Shaping a minibinder against the toxin Doc

An arginine projected from a helix of our target, the bacterial toxin Doc, with alanines and leucines for neighbours. Across this mixed surface lay a 65-residue minibinder, making contact mainly through its second and third helices. Every structure and every effect on binding here came from computation, and none was measured.

The target sequence: MIQYLTQAEVLFIHRAALAANGGLPGLRDVALLDSAVAQPRMSFGGRDLYPTVIEKAASLGFSLMNNHPFVDGNKRVGWAAMRTFLLLNDVPLRFLTEDGVRIALAIAAGQTSREELVEWITTHVLV

The starting binder: MSPLKEFIEFAFELVKKSKNPREVLIKVIMFVIFLRDMGDDDDEEDEEEIEIALKKLVRKAKKIQ

Folding the sequences together gives this model.
Amino acid sequence: MIQYLTQAEVLFIHRAALAANGGLPGLRDVALLDSAVAQPRMSFGGRDLYPTVIEKAASLGFSLMNNHPFVDGNKRVGWAAMRTFLLLNDVPLRFLTEDGVRIALAIAAGQTSREELVEWITTHVLV
Amino acid sequence: MSPLKEFIEFAFELVKKSKNPREVLIKVIMFVIFLRDMGDDDDEEDEEEIEIALKKLVRKAKKIQ
Repeated sequence: MIQYLTQAEVLFIHRAALAANGGLPGLRDVALLDSAVAQPRMSFGGRDLYPTVIEKAASLGFSLMNNHPFVDGNKRVGWAAMRTFLLLNDVPLRFLTEDGVRIALAIAAGQTSREELVEWITTHVLV
Repeated sequence: MSPLKEFIEFAFELVKKSKNPREVLIKVIMFVIFLRDMGDDDDEEDEEEIEIALKKLVRKAKKIQ
């Protein structure tokens, strides 16, 4: 049974990110947050838009990083929410810290697609 | 003897004793991801050991629920 993050849990992740590394508090647009949190459950015609745990996690992380629902910390929240989603669903990753920072920055800069993030996650699953 | 292994065992006791184990589990994950300041700041650190430890914690916590 797939474990999903709630809006309240993502808001907590945002508070943790600001507590650790600073930044201005605030939610720029609640609809953008709702949209990002809803991505993993999206379906059309009774079929999941993102059927696998990896695709679901990428949809959440990518949407948070690119929708910018918060004043600050969108990259950190998106990365942490994605990792948490994967961990809750038994998908640990293997990566160097700098490579994780690099791909999160590339996503936020519009240089890496959601599909490329899925491929990155797939090749970095801890077996 | 690993400090990380000892931390995970302590964290699991916190999760086990909580009225809301999932809430505590997410807090521990956030602590490890964001507030991991053990006096050694290493930007080139491999995240593998931490992910293994967090996976074990999550698996133990799921058995409670």

1. For the mutation E47->F, the predicted change in binding was an increase. In the binder's third helix, the glutamate had formed a salt bridge with that arginine, Doc's R83, and hydrogen bonds with its F95 and T97. Phenylalanine gave these up and lay against Doc's R94 and F95, suggesting that this loop welcomed a broad nonpolar face. The mutation was kept.

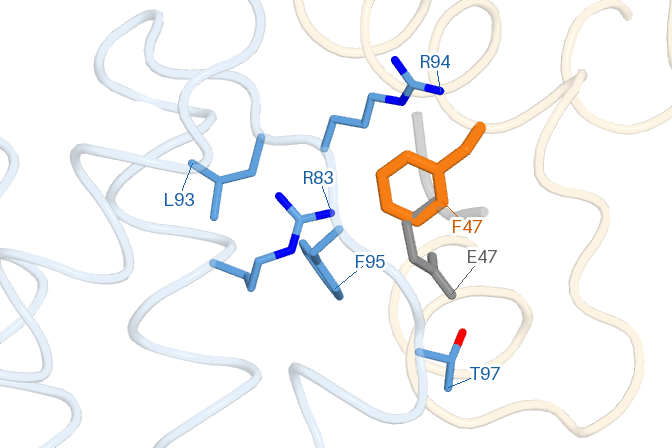
E47->F near Doc's R83, R94, F95 and T97, with the old side chain gray, the new one orange and target residues blue. The close-ups each come from a single predicted structure, whose polar contacts are dashed; a bond that most other predictions lack is treated as absent in the text.

2. I33->F, placed in the best design so far, shifted predicted binding very unfavorably. This second-helix isoleucine had rested on Doc's A80 and R83. The ring also reached Doc's L87, but binder I29, M30 and D37 each lost contacts, perhaps because its bulk displaced the helix. Isoleucine stayed.

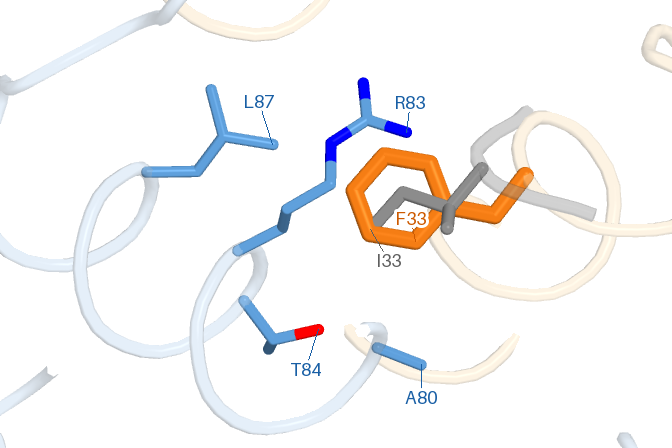
I33->F beside Doc's A80, R83, T84 and L87.

3. With I29->Y, G39->I, I52->M and L54->F, the binder's modelled hold loosened greatly. The second-helix tyrosine spread from Doc's T84 onto R83 and L87, binder positions 52 and 54 kept their partners, and 39 found no stable one. Binder D37 lost its contacts with Doc's W79, R83 and F95. Crowding was plausible, but no single mutation could be blamed, and all were dropped.

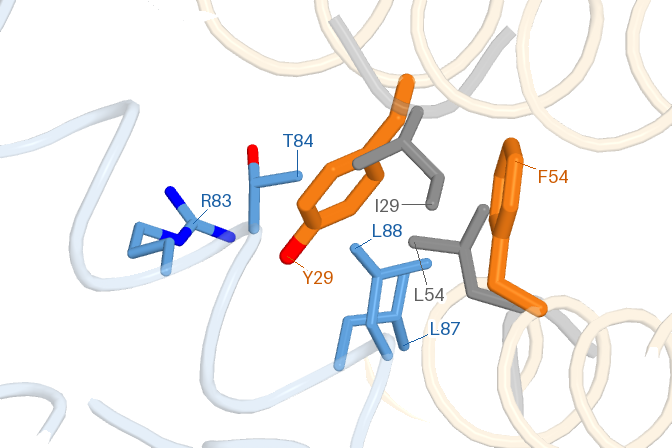
I29->Y and L54->F with Doc's R83, T84, L87 and L88.

4. Put simply, R22->N was predicted to make the binder stick far less tightly. From the second helix, arginine had hydrogen-bonded to Doc's Q3 and Y4 backbone and paired with its E9. Asparagine managed only a hydrogen bond to E9, presumably lacking the reach and charge for more. Arginine remained.

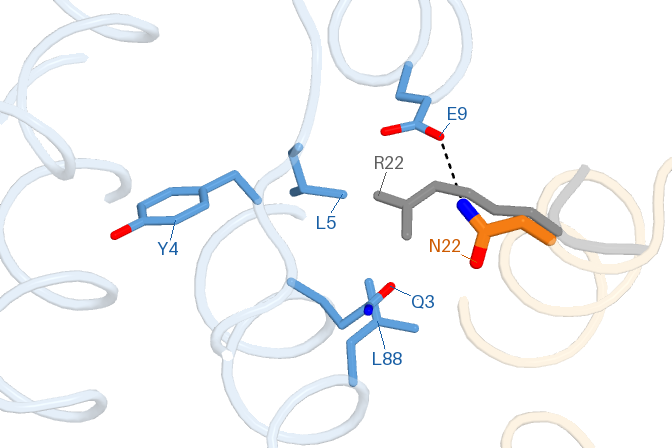
R22->N near Doc's Q3, Y4 and E9.

5. With I26->V, D42->E, F47->Y and L54->V in place, computed binding was far weaker than for the best design so far. Binder I26 had nestled against Doc's E9 and F12, whereas valine only skimmed the surface. Tyrosine lost the packing on Doc's R94 and F95, while binder V54 still met Doc's L87 and E42 had no lasting partner. Either packing loss could have mattered, and the set was discarded.

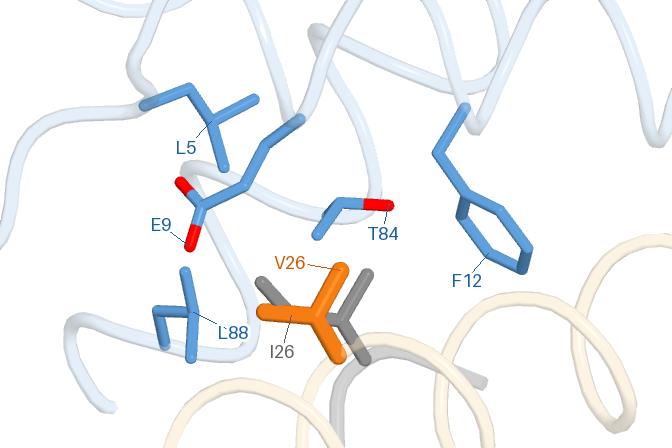
I26->V among Doc's E9, F12, T84 and L88.

6. For E51->D, the predicted change in binding was a large decrease. This third-helix glutamate had formed a salt bridge with Doc's R83, hydrogen-bonded to its L93 backbone and leaned on P92, L93 and L126. Aspartate, one carbon shorter, may have fallen short of them, but the variant could not be placed reliably, so that remained a guess. Glutamate stayed.

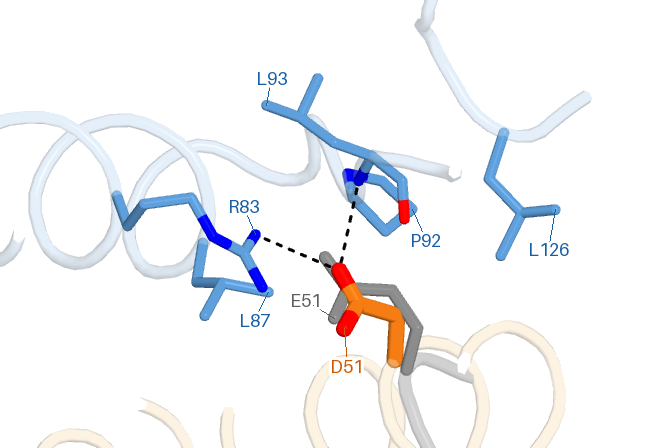
E51->D with Doc's R83, P92, L93 and L126.

7. G39->N, placed in the best design so far, left predicted binding about where it was. This binder loop position went from grazing Doc's T97 to making a backbone hydrogen bond with it, while binder M38 came away from Doc's R76. Gain and loss may have cancelled, and glycine remained.

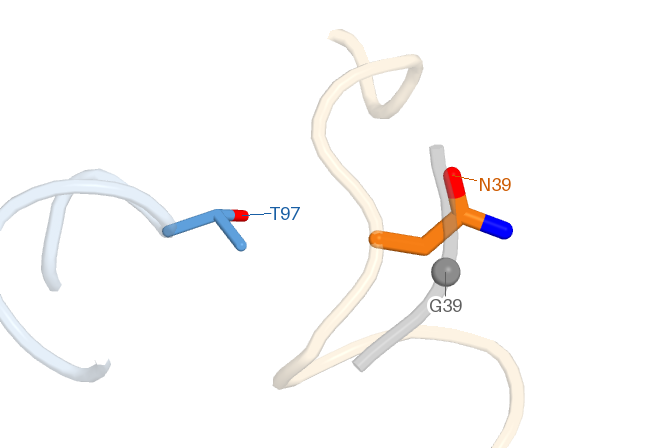
G39->N next to Doc's T97.

8. With E51->M, the modelled hold on Doc loosened sharply. Methionine kept only the contact with Doc's L126, losing the salt bridge to R83 and the hydrogen bond to L93. Since it had ample length, the likely deficit was the carboxylate. It was set aside.

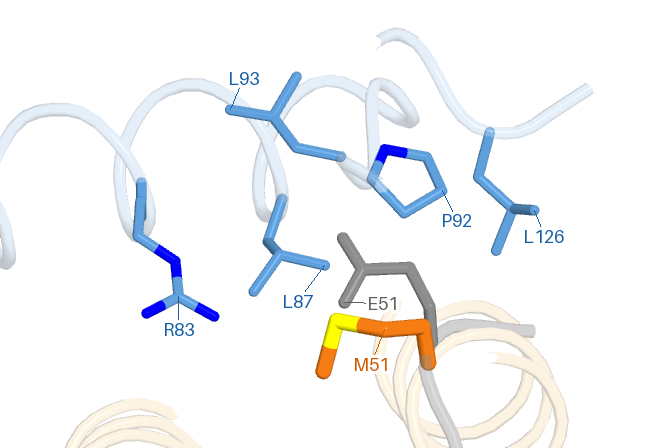
E51->M facing Doc's R83, L93 and L126.

9. In short, E48->W was expected to leave the binder sticking much as before. The third-helix glutamate had touched Doc's R94 and L126 and formed a salt bridge with R94. Tryptophan simply lay against R94, perhaps compensating through the attraction between aromatic rings and arginine. It was not adopted.

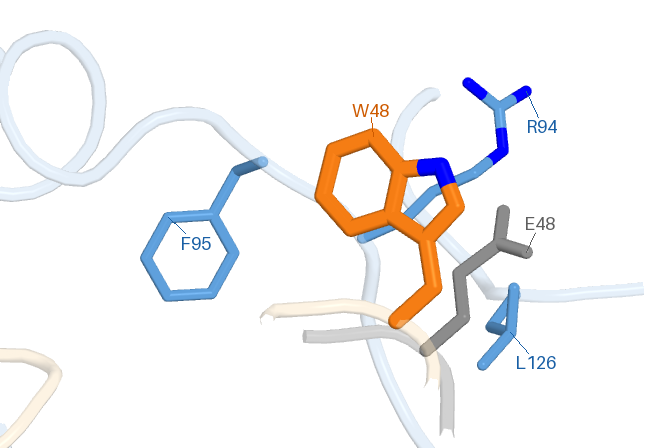
E48->W alongside Doc's R94, F95 and L126.

10. With E48->D in place, computed binding was about the same as for the best design so far. Aspartate preserved both the salt bridge to Doc's R94 and the packing against R94 and L126, so a shorter acid apparently sufficed here. The design kept E48.

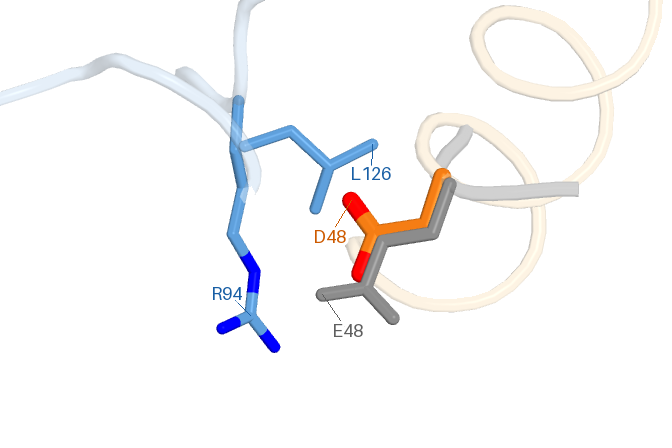
E48->D with Doc's R94 and L126.

11. For K55->H, the predicted change in binding was a gain. Lysine, in the binder's third helix, had rested against Doc's P92. Histidine kept that contact and added packing and a hydrogen bond with Doc's D90, so a compact polar ring seemed to suit this loop. It was carried forward.

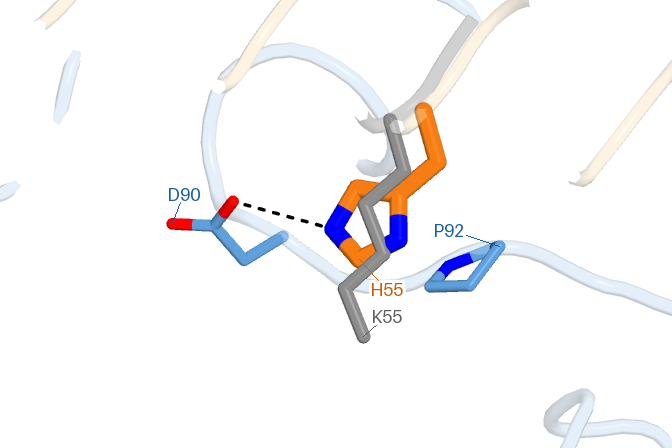
K55->H beside Doc's D90 and P92.

12. K27->I, introduced into that design, left predicted binding essentially unmoved. Both side chains reached from the second helix to Doc's F12, and lysine's hydrocarbon stem may already have offered what isoleucine could. Lysine was retained.

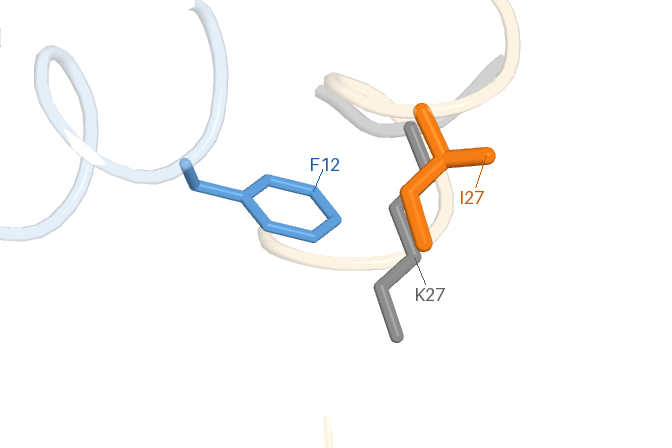
K27->I near Doc's F12.

13. With R22->Y, G39->I, D42->E and E44->D, the computed hold loosened greatly. Tyrosine lay against Doc's Q3 and L88 but forfeited arginine's polar bonds to Q3, Y4 and E9. In the binder's loop, D44 gained hydrogen bonds to Doc's T97 and contact with L96, while positions 39 and 42 stayed marginal. Round 4 made the lost arginine a likely cause, though this round did not isolate it. None was kept.

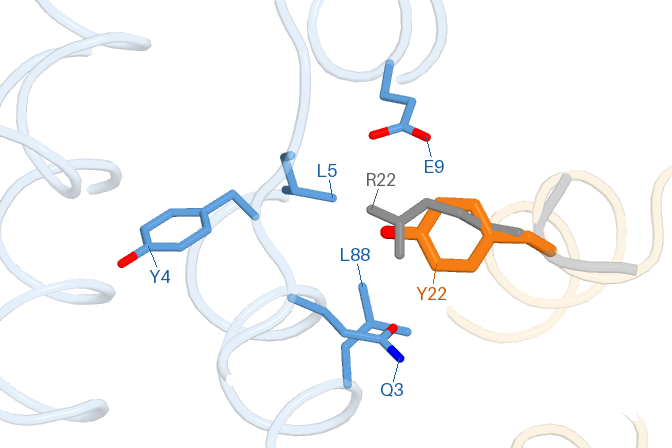
R22->Y among Doc's Q3, Y4, E9 and L88.

14. Put simply, E23->L, K27->G, M30->L and R59->I were together predicted to make the binder stick more tightly. Along its second helix, L23 made a new contact with Doc's F12, G27 largely withdrew from that ring, and I26 regained it. Binder L30 covered Doc's F12 and I13 as methionine had, and position 59 still only brushed Doc's D90. A better nonpolar fit around F12 was a reasonable reading, but the credit belonged to the group, and all four were kept.

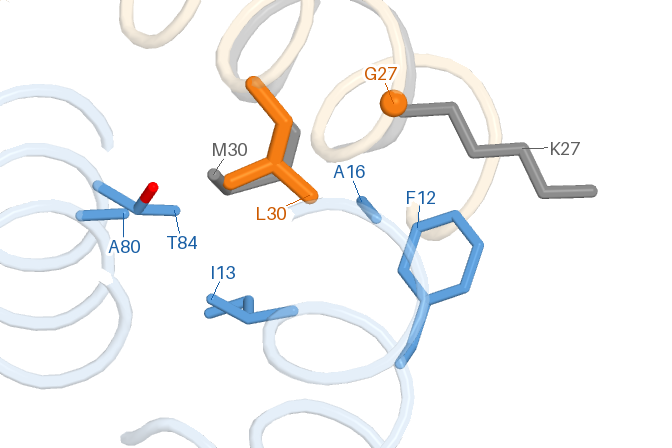
M30->L and K27->G with Doc's F12, I13 and A16.

15. With F34->N, R36->I, E48->K and E51->I in place, modelled binding was weaker than for the best design so far. Binder F34 had covered Doc's A16, A17, A20 and A80, a patch that asparagine hardly reached. The salt bridges from binder positions 48 and 51 also vanished. Removing binder R36 from beside Doc's like-charged R83 evidently did not make up the difference. The causes could not be separated, and the set was dropped.

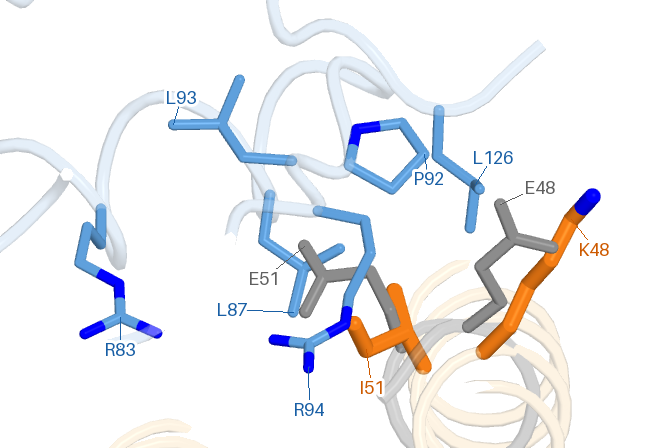
E51->I and E48->K near Doc's R83, L93, R94 and L126.

16. For E48->K alone, the predicted change in binding was a decrease. Lysine still touched Doc's L126 but left R94, and binder D37 lost its bonds to Doc's W79 and R83. Tryptophan had surrendered the R94 salt bridge without evident cost, so charge repulsion or lost packing on R94 was the likelier explanation. Glutamate stayed.

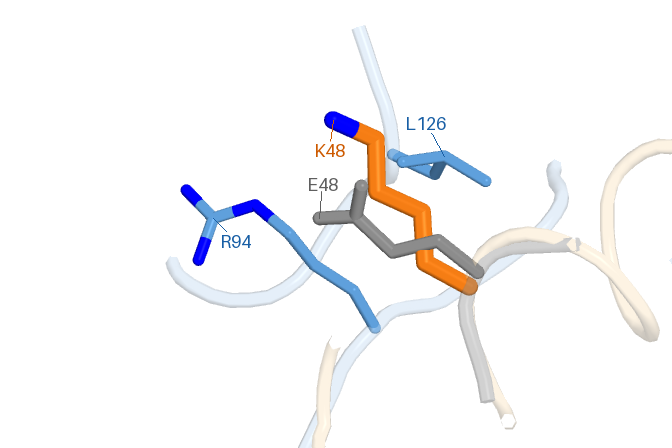
E48->K beside Doc's R94 and L126.

The best design overall emerged in round 14 and carried E23->L, K27->G, M30->L, E47->F, K55->H and R59->I. It was predicted to bind far better than the starting design, with a confidently modelled interface.

Its sequence: MSPLKEFIEFAFELVKKSKNPRLVLIGVILFVIFLRDMGDDDDEEDFEEIEIALHKLVIKAKKIQ

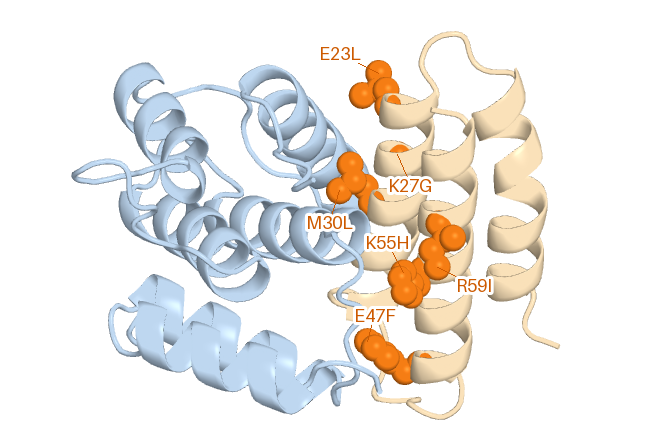
The final complex, with Doc pale blue, the binder pale orange and the side chains that differ from the start as orange spheres.

So what did Doc want from a binder? The predictions favored long, charged side chains at two binder positions: arginine at 22 for Doc's Q3, Y4 and E9, and glutamate at 51 for its R83 and L93 backbone. Along Doc's loop from D90 to F95, they favored binder F47 and H55. Against Doc's helices, they favored a nonpolar binder face, with L23, I26 and L30 around the target's F12, and I33 and F34 over its alanines, although only position 33 of these was tested alone.

Binder position 48 accepted either acid or tryptophan, and an extra hydrogen bond from position 39 brought no clear benefit. The predictions argued against lysine at 48, a bulky ring at 33, and giving up reach or charge at 22 or 51.